# Successive mutations in a minibinder against the signal transduction protein TRAP

Target, signal transduction protein TRAP from Nosocomiicoccus (possibly one domain of it): MYFHKTNGTVDYLESLKEKYPNAHLQANPNTGILYYEDNEAKSEFETEQSYEIVDSKGDLSEDHPTYAVHIPAYGLGKSTIISHLSDFRSELDNVKGVKSYRIARKLDQDSYLVIVTFTSIDAYHDFKETDTFKNYLTQDVLKKFQNEESMFQDFATSQLYFTVKEVEQDEEDEF

Starting binder, a 65-residue minibinder: HRRTVRRIPGDEDEDADVYEFEYEDEDEDGTITTYRVRQDKDGRFISFRLTIDYPDGRTRRFLLN

Backbone model:
């Protein structure tokens, strides 16, 4: 199983989604994301990032908040990240409000992608207060897999993506 | 990138304030994307809104949740 994604503006990604209607579109103020899963190592996107799924539970959902963490793993980090994420996955099974997750290894680079889909935005915020998050996914924890001696610094990054629903004018939620 | 911050006071029967952040980006073709993010005082997300204004005058509105 492979996970494929591309980032871009919502406008661009909507046009791309017309060609791939089973792909999921979500966004935040930084970027949009379009993603899908299949059994092909090769993506149908022109500009894609493709990952081999090494662990998974549940179904991804376009209609639920999606937390994505990119984790560079260099040098000794390449061997230690695997057990770290295996332990994380075991702990994650006990976290309330987790709908689904993916742990995936990038096909052409030394990095991992962790995806967690939550039942609600509140569940995401509650997760950030758990020992599971604090012990496995903080910047202080994740930097141990990174090459601090390199002139080229790749840092772990994370994004929270939201459901994108087009509304007619005057459907503002504050009225 | 332009950014503004506004405070929206809570209702009379609630002591929680809402903070609104607005971000505006313009693409090379003149398309303007505006994000409106609302958070409580603890930084918990309440809502995101997105507006896309095209050079031809079309506007599209989205709720992100």
């Amino acid at each position: 199983m492979y996970f494929h994604k591309t980032n871009g503006t919502v406008d661009y990604l909507e046009s791309l989604k017309e060609k791939y209607p089973n792909a999921h579109l979500q966004a935040n103020p930084n970027t949009g994301i379009l993603y899908y899963e299949d059994n092909e190592a090769k993506s149908e996107f022109e500009t894609e990032q493709s990952y081999e799924i090494v662990d998974s539970k549940g179904d991804l959902s376009e209609d639920h908040p999606t937390y994505a963490v990119h984790i560079p793993a260099y040098g000794l980090g390449k061997s230690t990240i695997i057990s770290h994420l295996s332990d994380f996955r075991s702990e994650l099974d006990n976290v309330k409000g987790v709908k689904s997750y993916r742990i995936a290894r990038k096909l052409d680079q030394d990095s991992y992608l962790v995806i967690v889909t939550f039942t609600s935005i509140d569940a995401y915020h509650d997760f950030k207060e758990t020992d599971t998050f604090k012990n496995y996914l903080t910047q202080d924890v994740l930097k141990k897999f990174q090459n601090e001696e390199s002139m080229f610094q790749d840092f772990a990054t994370s994004q929270l993506y939201f459901t994108v629903k087009e509304v007619e004018q005057d459907e503002e939620d504050e009225f | 990138h332009r950014r503004t911050v506004r405070r929206i006071p809570g209702d009379e029967d609630e002591d929680a304030d809402v903070y609104e952040f607005e971000y505006e980006d313009e693409d090379e073709d003149g398309t303007i994307t505006t994000y409106r993010v609302r958070q409580d005082k603890d930084g918990r997300f309440i809502s995101f809104r997105l507006t896309i204004d095209y050079p031809d005058g079309r506007t599209r509105r989205f709720l992100l949740n």

The binder faces a mixed surface on the target. One part is a β-strand running from L160 to E166, with A27, N28 and P29 nearby. Two helical patches flank it: one carries V10, D11 and E14, the other I121, D122, H125 and D126. An acidic tail, E171 to F175, completes the site.

In the starting design, the binder's last strand pairs with the target strand through backbone H-bonds at R61, L63 and N65. F45, F48, F62 and L64 supply hydrophobic contacts, while R44, R49 and R60 form salt bridges with acidic target residues. Every structure and every effect on binding described here is a model's reasonable guess, not a measurement.

Each trial applies its mutations to the running best, the most favorable design so far.

## 1. Y35F and T51R

Trial 1 combines Y35F and T51R, both on central strands of the binder. The pair is predicted to be helpful, and it becomes the running best. F35 keeps the contacts Y35 makes with N28 and P29, without the hydroxyl. T51 has no steady target contact, whereas R51 reaches F175 in the target's tail. Binder residues T34 and R36 also gain contact with F175. The longer side chain at 51 probably contributes by covering this exposed aromatic, though the two mutations are not separated.

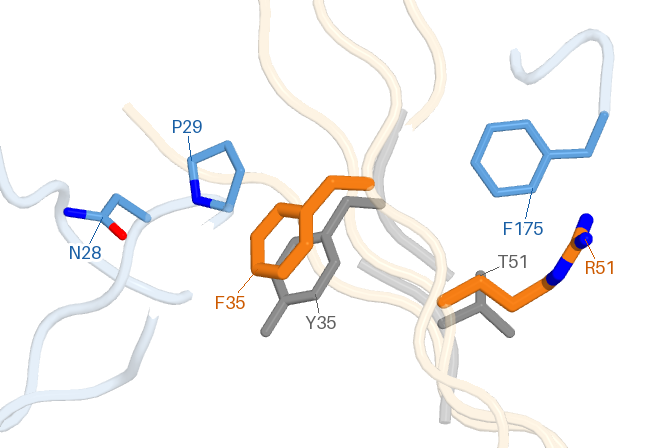
Close-up of Y35F and T51R with target residues N28, P29 and F175; the old side chains are gray, the new ones orange and the target's residues blue. In every panel, a dashed line is a polar contact in that particular model; the description keeps to bonds found in a majority of the models.

## 2. R36K, I52T and F62G

Trial 2 introduces R36K, I52T and F62G. Together they are predicted to be severely harmful, so the running best stays in place. Before the change, the R36 side chain H-bonds to the backbone of E174 and packs against F175, I52 lies at the margin of D11, and F62 covers V164, K165 and E166. The model no longer places the mutated binder reliably, so its new contacts cannot be read. Removing the whole aromatic side chain at 62 likely costs much of the hydrophobic cover, but the other two mutations may share the blame.

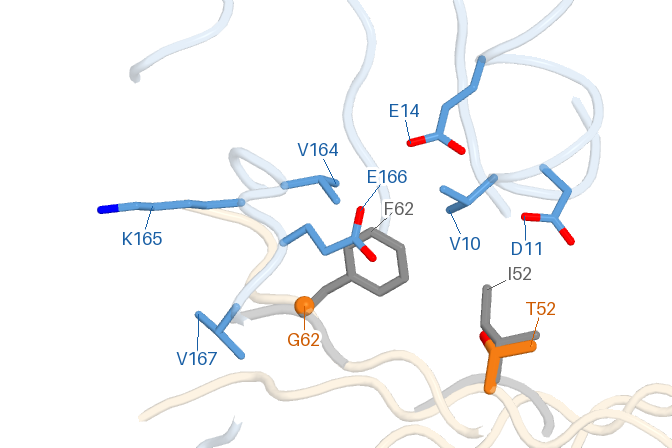
Close-up of F62G and I52T, with the variant laid onto the earlier design's pose, near target residues V10, D11, V164, K165 and E166.

## 3. F48Y and R49K

In trial 3, F48Y and R49K alter two neighbors on strand 4. The combination is predicted to be harmless, with no clear gain, and is not carried forward. Y48 retains the contacts with P29 and F162 and adds N28. K49 preserves both the salt bridge with D170 and the contact with F175. Elsewhere, R38 gains a salt bridge with D173, and the R61 side chain an H-bond to the backbone of F175. The likely reason for the small effect is that each replacement keeps the key character of the original: aromatic at 48, positive at 49.

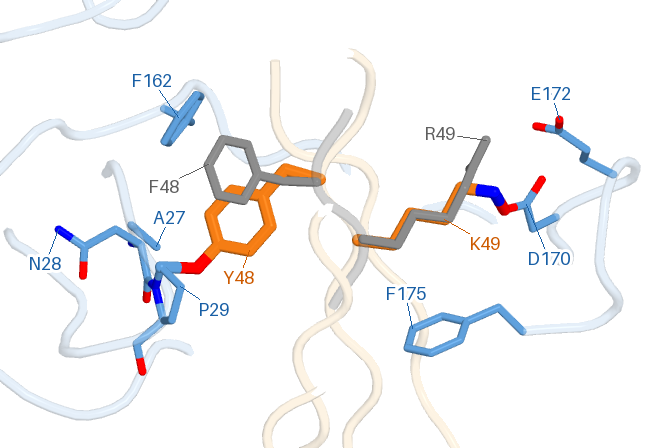
Close-up of R49K and F48Y with target residues N28, P29, F162, D170 and F175.

## 4. F45M and R60E

Trial 4 pairs F45M with R60E. This is predicted to be severely harmful, and the running best is unchanged. F45 packs against I121, H125, L160 and F162 and makes a backbone H-bond to H125; M45 keeps only F162. R60 forms salt bridges with D11, E14 and E166, but E60 places a negative charge beside E14 and E166. R44 also loses its salt bridges with D122 and D126, and Y54 its H-bond to D11. Charge repulsion at 60 is a plausible cause, alongside the lost packing at 45; the trial cannot apportion the damage.

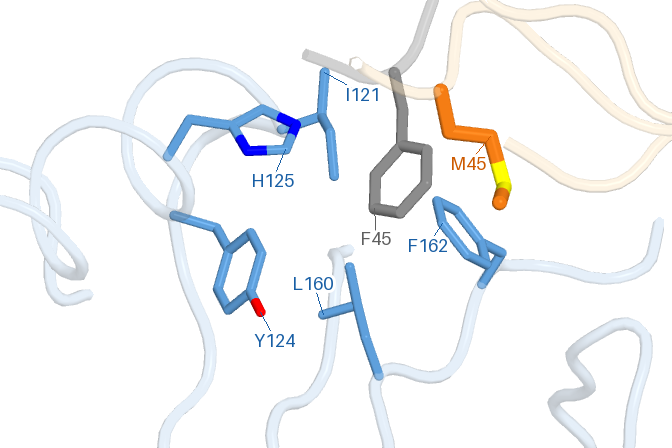
Close-up of F45M with target residues I121, H125, L160 and F162.

## 5. E20V and D27E

E20V and D27E, both on strand 2, make up trial 5. They are predicted to be helpful, and the design carrying them is the new running best. Position 20 has no steady target contact before or after. D27 has none either, and E27 only grazes T9. Further away, the R3 side chain gains an H-bond to the backbone of P29, while T34 loses F175. These modest changes do not clearly explain the improvement, nor do they show which mutation matters.

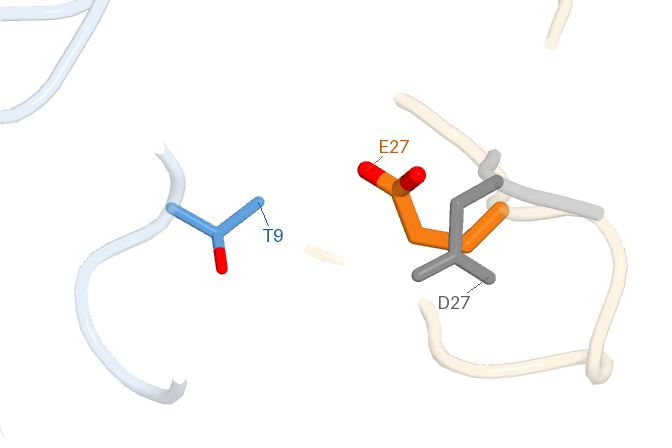
Close-up of D27E with target residue T9.

## 6. I52W and Y54R

Trial 6 places I52W and Y54R near the target's first helical patch. The pair is predicted to be harmful, so neither mutation is kept. I52 lies at the edge of D11, and W52 packs fully against it. Y54 packs on D11 and H-bonds to it; R54 substitutes a salt bridge. Local contact is therefore maintained, but R3 loses its H-bonds to P29 and N30, and F35 loses N28. The bulk of tryptophan may disturb the fit, although the contacts around D11 alone do not account for the result.

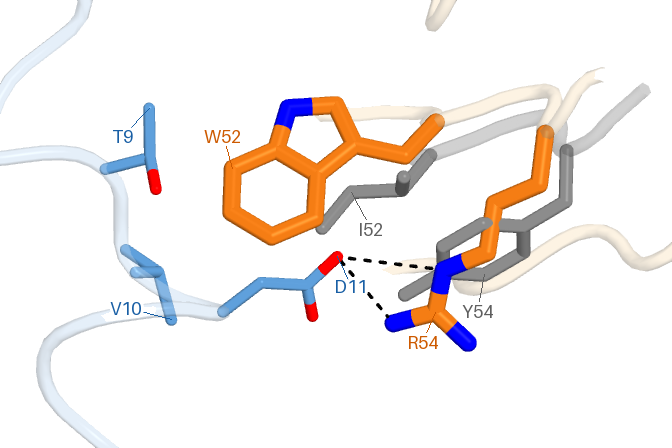
Close-up of Y54R and I52W with target residues V10 and D11.

## 7. R49L and L64F

For trial 7, the mutations are R49L and L64F. They are predicted to be harmful together, and the running best stands. L49 still packs against F175 and adds E172. F64 keeps A27, F162 and V164 and adds N28. Yet R3 loses its H-bonds to P29 and N30, and F35 its contact with N28. One likely factor is that leucine brings no positive charge to the acidic tail; the larger ring at 64 could also contribute.

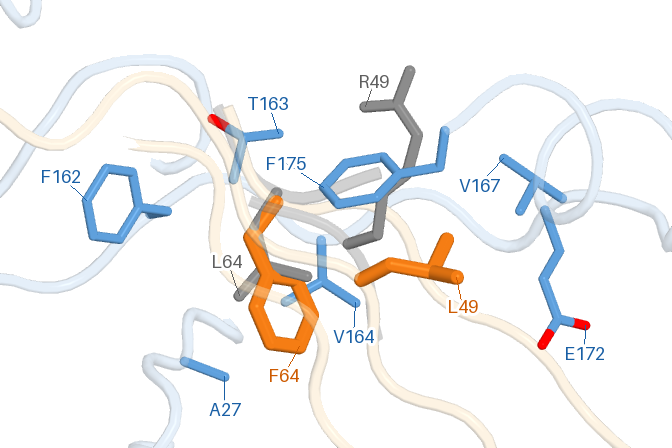
Close-up of L64F and R49L with target residues A27, F162, V164, E172 and F175.

## 8. E12P, R44Q and F48N

E12P, R44Q and F48N are tested together in trial 8. The set is predicted to be harmful and is left behind. E12 sits in a loop with no steady target contact, as does P12. R44 has salt bridges with D122 and D126, a side-chain H-bond to the backbone of D122, and packing on H125; Q44 retains only the packing. N48 still touches F162 but loses P29. The loss of positive charge at 44 is a likely contributor, though the polar replacement at 48 is tested alongside it.

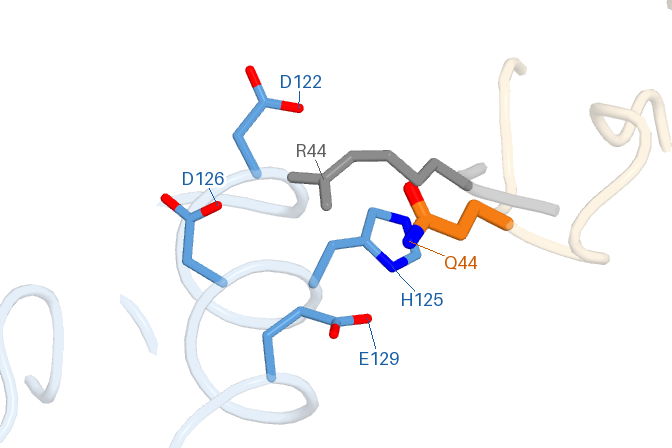
Close-up of R44Q with target residues D122, H125 and D126.

## 9. R36G, V37I and L64V

Trial 9 contains R36G, V37I and L64V. It is predicted to be severely harmful, and none of the three is adopted. R36 packs on F175 and H-bonds through its side chain to that residue's backbone; G36 hardly reaches it. I37 gains packing on P29. V64 holds F162 and V164 but gives up A27. R3 also loses its H-bonds to P29 and N30. Shortening the side chains at 36 and 64 probably weakens the interface, with no way to assign each share.

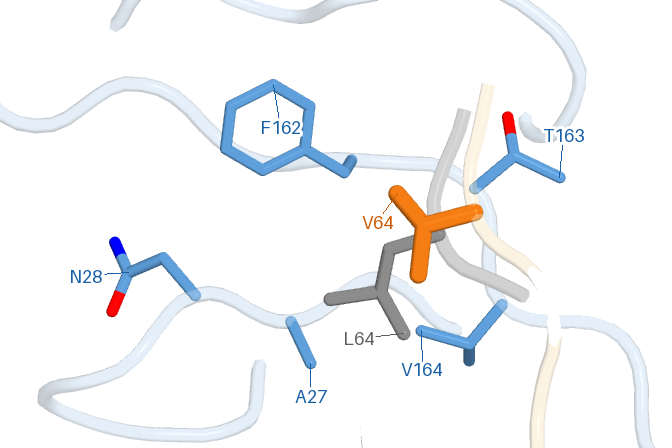
Close-up of L64V with target residues A27, F162 and V164.

## 10. F35Y and F62Y

Both mutations in trial 10, F35Y and F62Y, add a hydroxyl to a phenylalanine. They are predicted to be harmful, leaving the running best as it was. Y35 keeps P29 but loses N28. Y62 retains V164, K165 and E166 and adds V10. Meanwhile, R44 loses its salt bridge and H-bond with D122, and R3 its H-bond to N30. The added polarity may suit these contact surfaces poorly, but the effects of the two hydroxyls cannot be told apart.

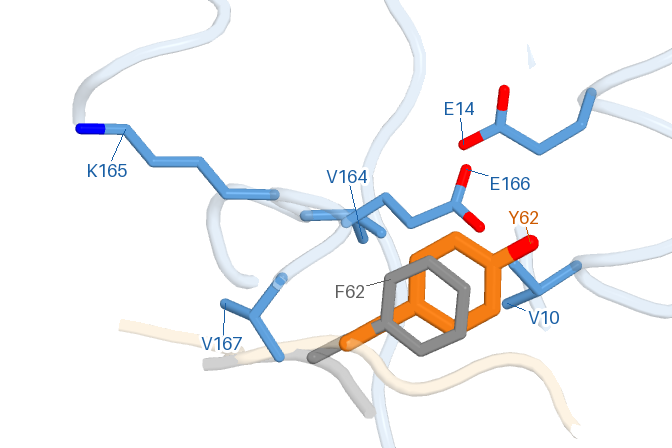
Close-up of F62Y with target residues V10, V164, K165 and E166.

## 11. R60K and R61D

Trial 11 changes adjacent residues on the last strand with R60K and R61D. The result is predicted to be harmful, and the running best remains. K60 keeps salt bridges with D11 and E14 but loses the one with E166. D61 preserves the backbone H-bonds with V167 and exchanges packing on Q169 for packing on V167. The missing salt bridge at 60 offers a reasonable explanation, though R61D may also play a part.

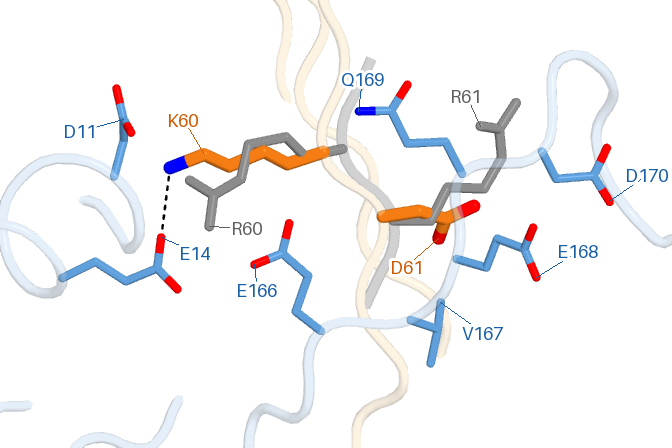
Close-up of R61D and R60K with target residues D11, E14, E166, V167 and Q169.

## 12. R3N and N65K

R3N and N65K, near opposite ends of the binder chain, form trial 12. They are predicted to be harmful and are not retained. The R3 side chain H-bonds to N30 and to the backbone of P29; N3 has no steady target contact. K65 maintains the backbone H-bonds with T163 but brings its positive charge close to the target's K165. That like-charge pairing is a likely penalty, while the loss at position 3 may add to it.

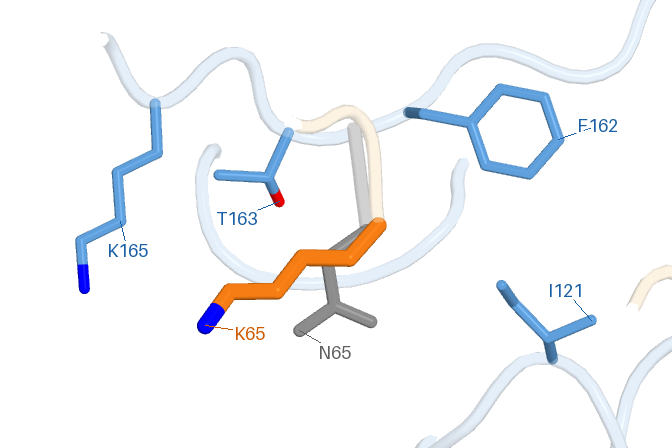
Close-up of N65K with target residues T163 and K165.

## 13. F45I, F48V and N65S

Trial 13 brings in F45I, F48V and N65S. The trio is predicted to be helpful and becomes the running best. I45 packs on I121, H125 and F162, giving up L160 but keeping the backbone H-bond to H125. V48 retains F162 without P29. S65 preserves the backbone H-bonds with T163. The smaller side chains at 45 and 48 remain hydrophobic, which probably lets them fit without losing the greasy character of the contact. No single mutation can claim the gain.

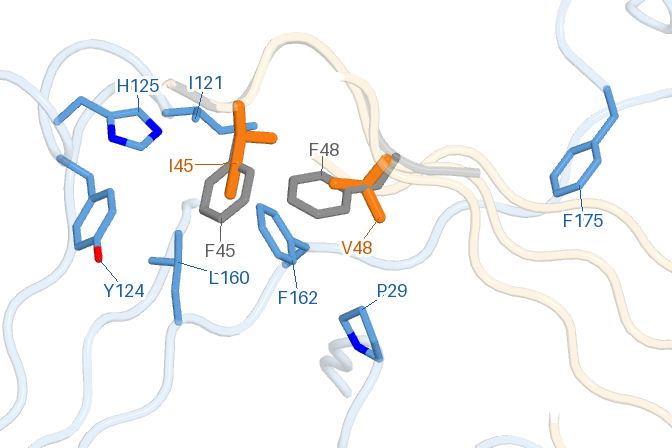
Close-up of F45I and F48V with target residues P29, I121, H125, L160 and F162.

## 14. R7M and L50M

In trial 14, R7M accompanies L50M. The pair is predicted to be harmless but brings no clear benefit, so it is not carried forward. Position 7 lacks a steady target contact in either form. L50 only skims V10 and F175, whereas M50 packs on V10. The R36 side chain also gains an H-bond to the backbone of E174. Leucine and methionine are both hydrophobic and similar in size, which plausibly explains the small effect at 50.

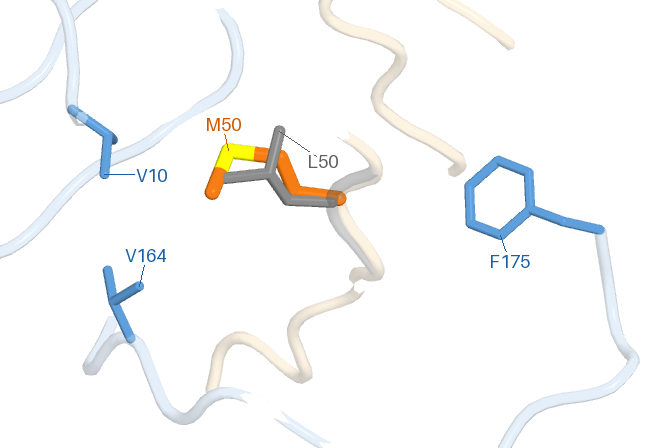
Close-up of L50M with target residues V10 and F175.

## 15. T59S and R61E

Trial 15 joins T59S to R61E on the last strand. Predicted to be harmless, the combination neither improves on the running best nor replaces it. Neither T59 nor S59 makes a steady target contact. E61 reverses the charge of R61 but keeps the backbone H-bonds with V167, and L50 gains packing on V10. The side chain at 61 probably matters less here than the backbone pairing.

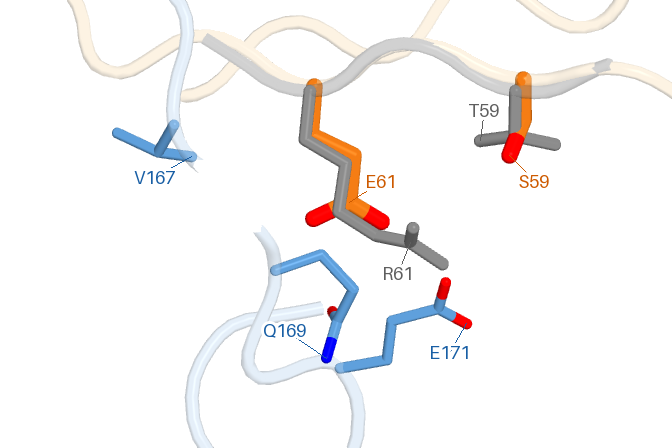
Close-up of R61E and T59S with target residues V167 and Q169.

## 16. R3K and L50M

R3K and L50M are the mutations in trial 16. They are predicted to be harmless, and the running best is again retained. K3 keeps the positive charge but loses the H-bond to the backbone of P29. M50 packs on V10. E27 gains packing on T9 but also comes near the like-charged D11. These small gains and losses may roughly offset one another.

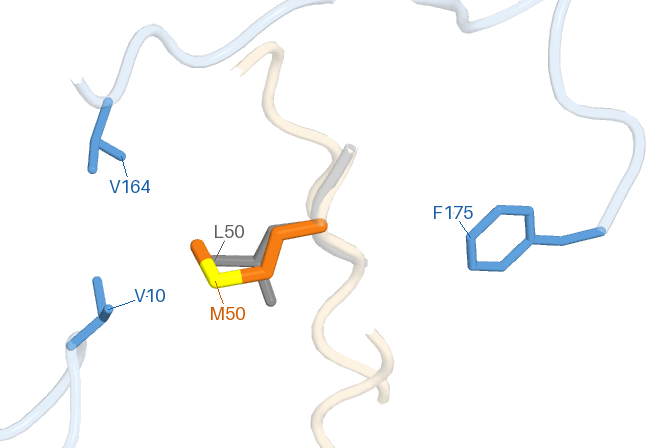
Close-up of L50M with target residues V10 and F175.

## The final design

The overall best is the design from trial 13, predicted to be far better than the start. It carries Y35F, T51R, E20V, D27E, F45I, F48V and N65S.

Final binder: HRRTVRRIPGDEDEDADVYVFEYEDEEEDGTITTFRVRQDKDGRIISVRLRIDYPDGRTRRFLLS

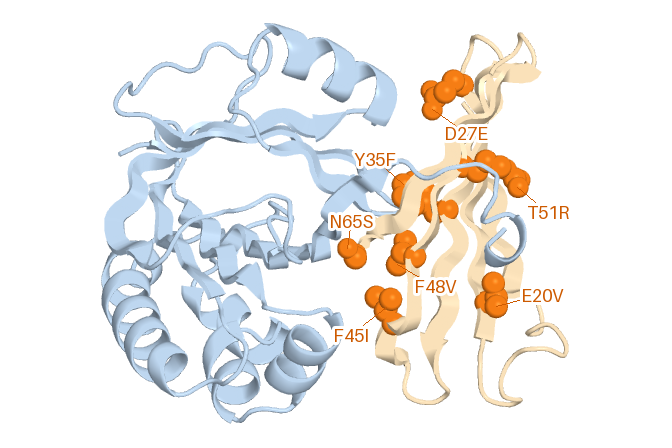
The whole final complex, with the target pale blue, the binder pale orange and the side chains that differ from the start shown as orange spheres.

## What this target wants from a binder

The predictions favor a last strand that pairs with the target's 163–167 strand through the backbone at binder positions 61, 63 and 65. Serine at 65 belongs to a helpful combination, while lysine there meets K165 in a harmful one. The side chain at 61 seems more tolerant: glutamate appears harmless, though aspartate occurs in a harmful pair.

Hydrophobic side chains suit the positions around this strand. Phenylalanine at 62 and leucine at 64 are the safest choices, since every tested replacement belongs to a harmful combination. Position 45 favors a side chain that keeps broad contact around H125, as isoleucine does. Position 48 accepts tyrosine or valine, while asparagine is suspect. Phenylalanine is favored at 35, facing N28 and P29.

Positive charge matters opposite the acidic patches. Arginine is favored at 44 for D122 and D126, and at 60 for D11, E14 and E166. Position 49 tolerates lysine but perhaps not leucine. Arginine at 36 and 51 helps cover F175.

The main things to avoid are negative charge at 60, positive charge at 65 and the loss of side-chain reach at 36 or 62. Because every trial combines mutations, these remain cautious preferences rather than proven effects of single residues.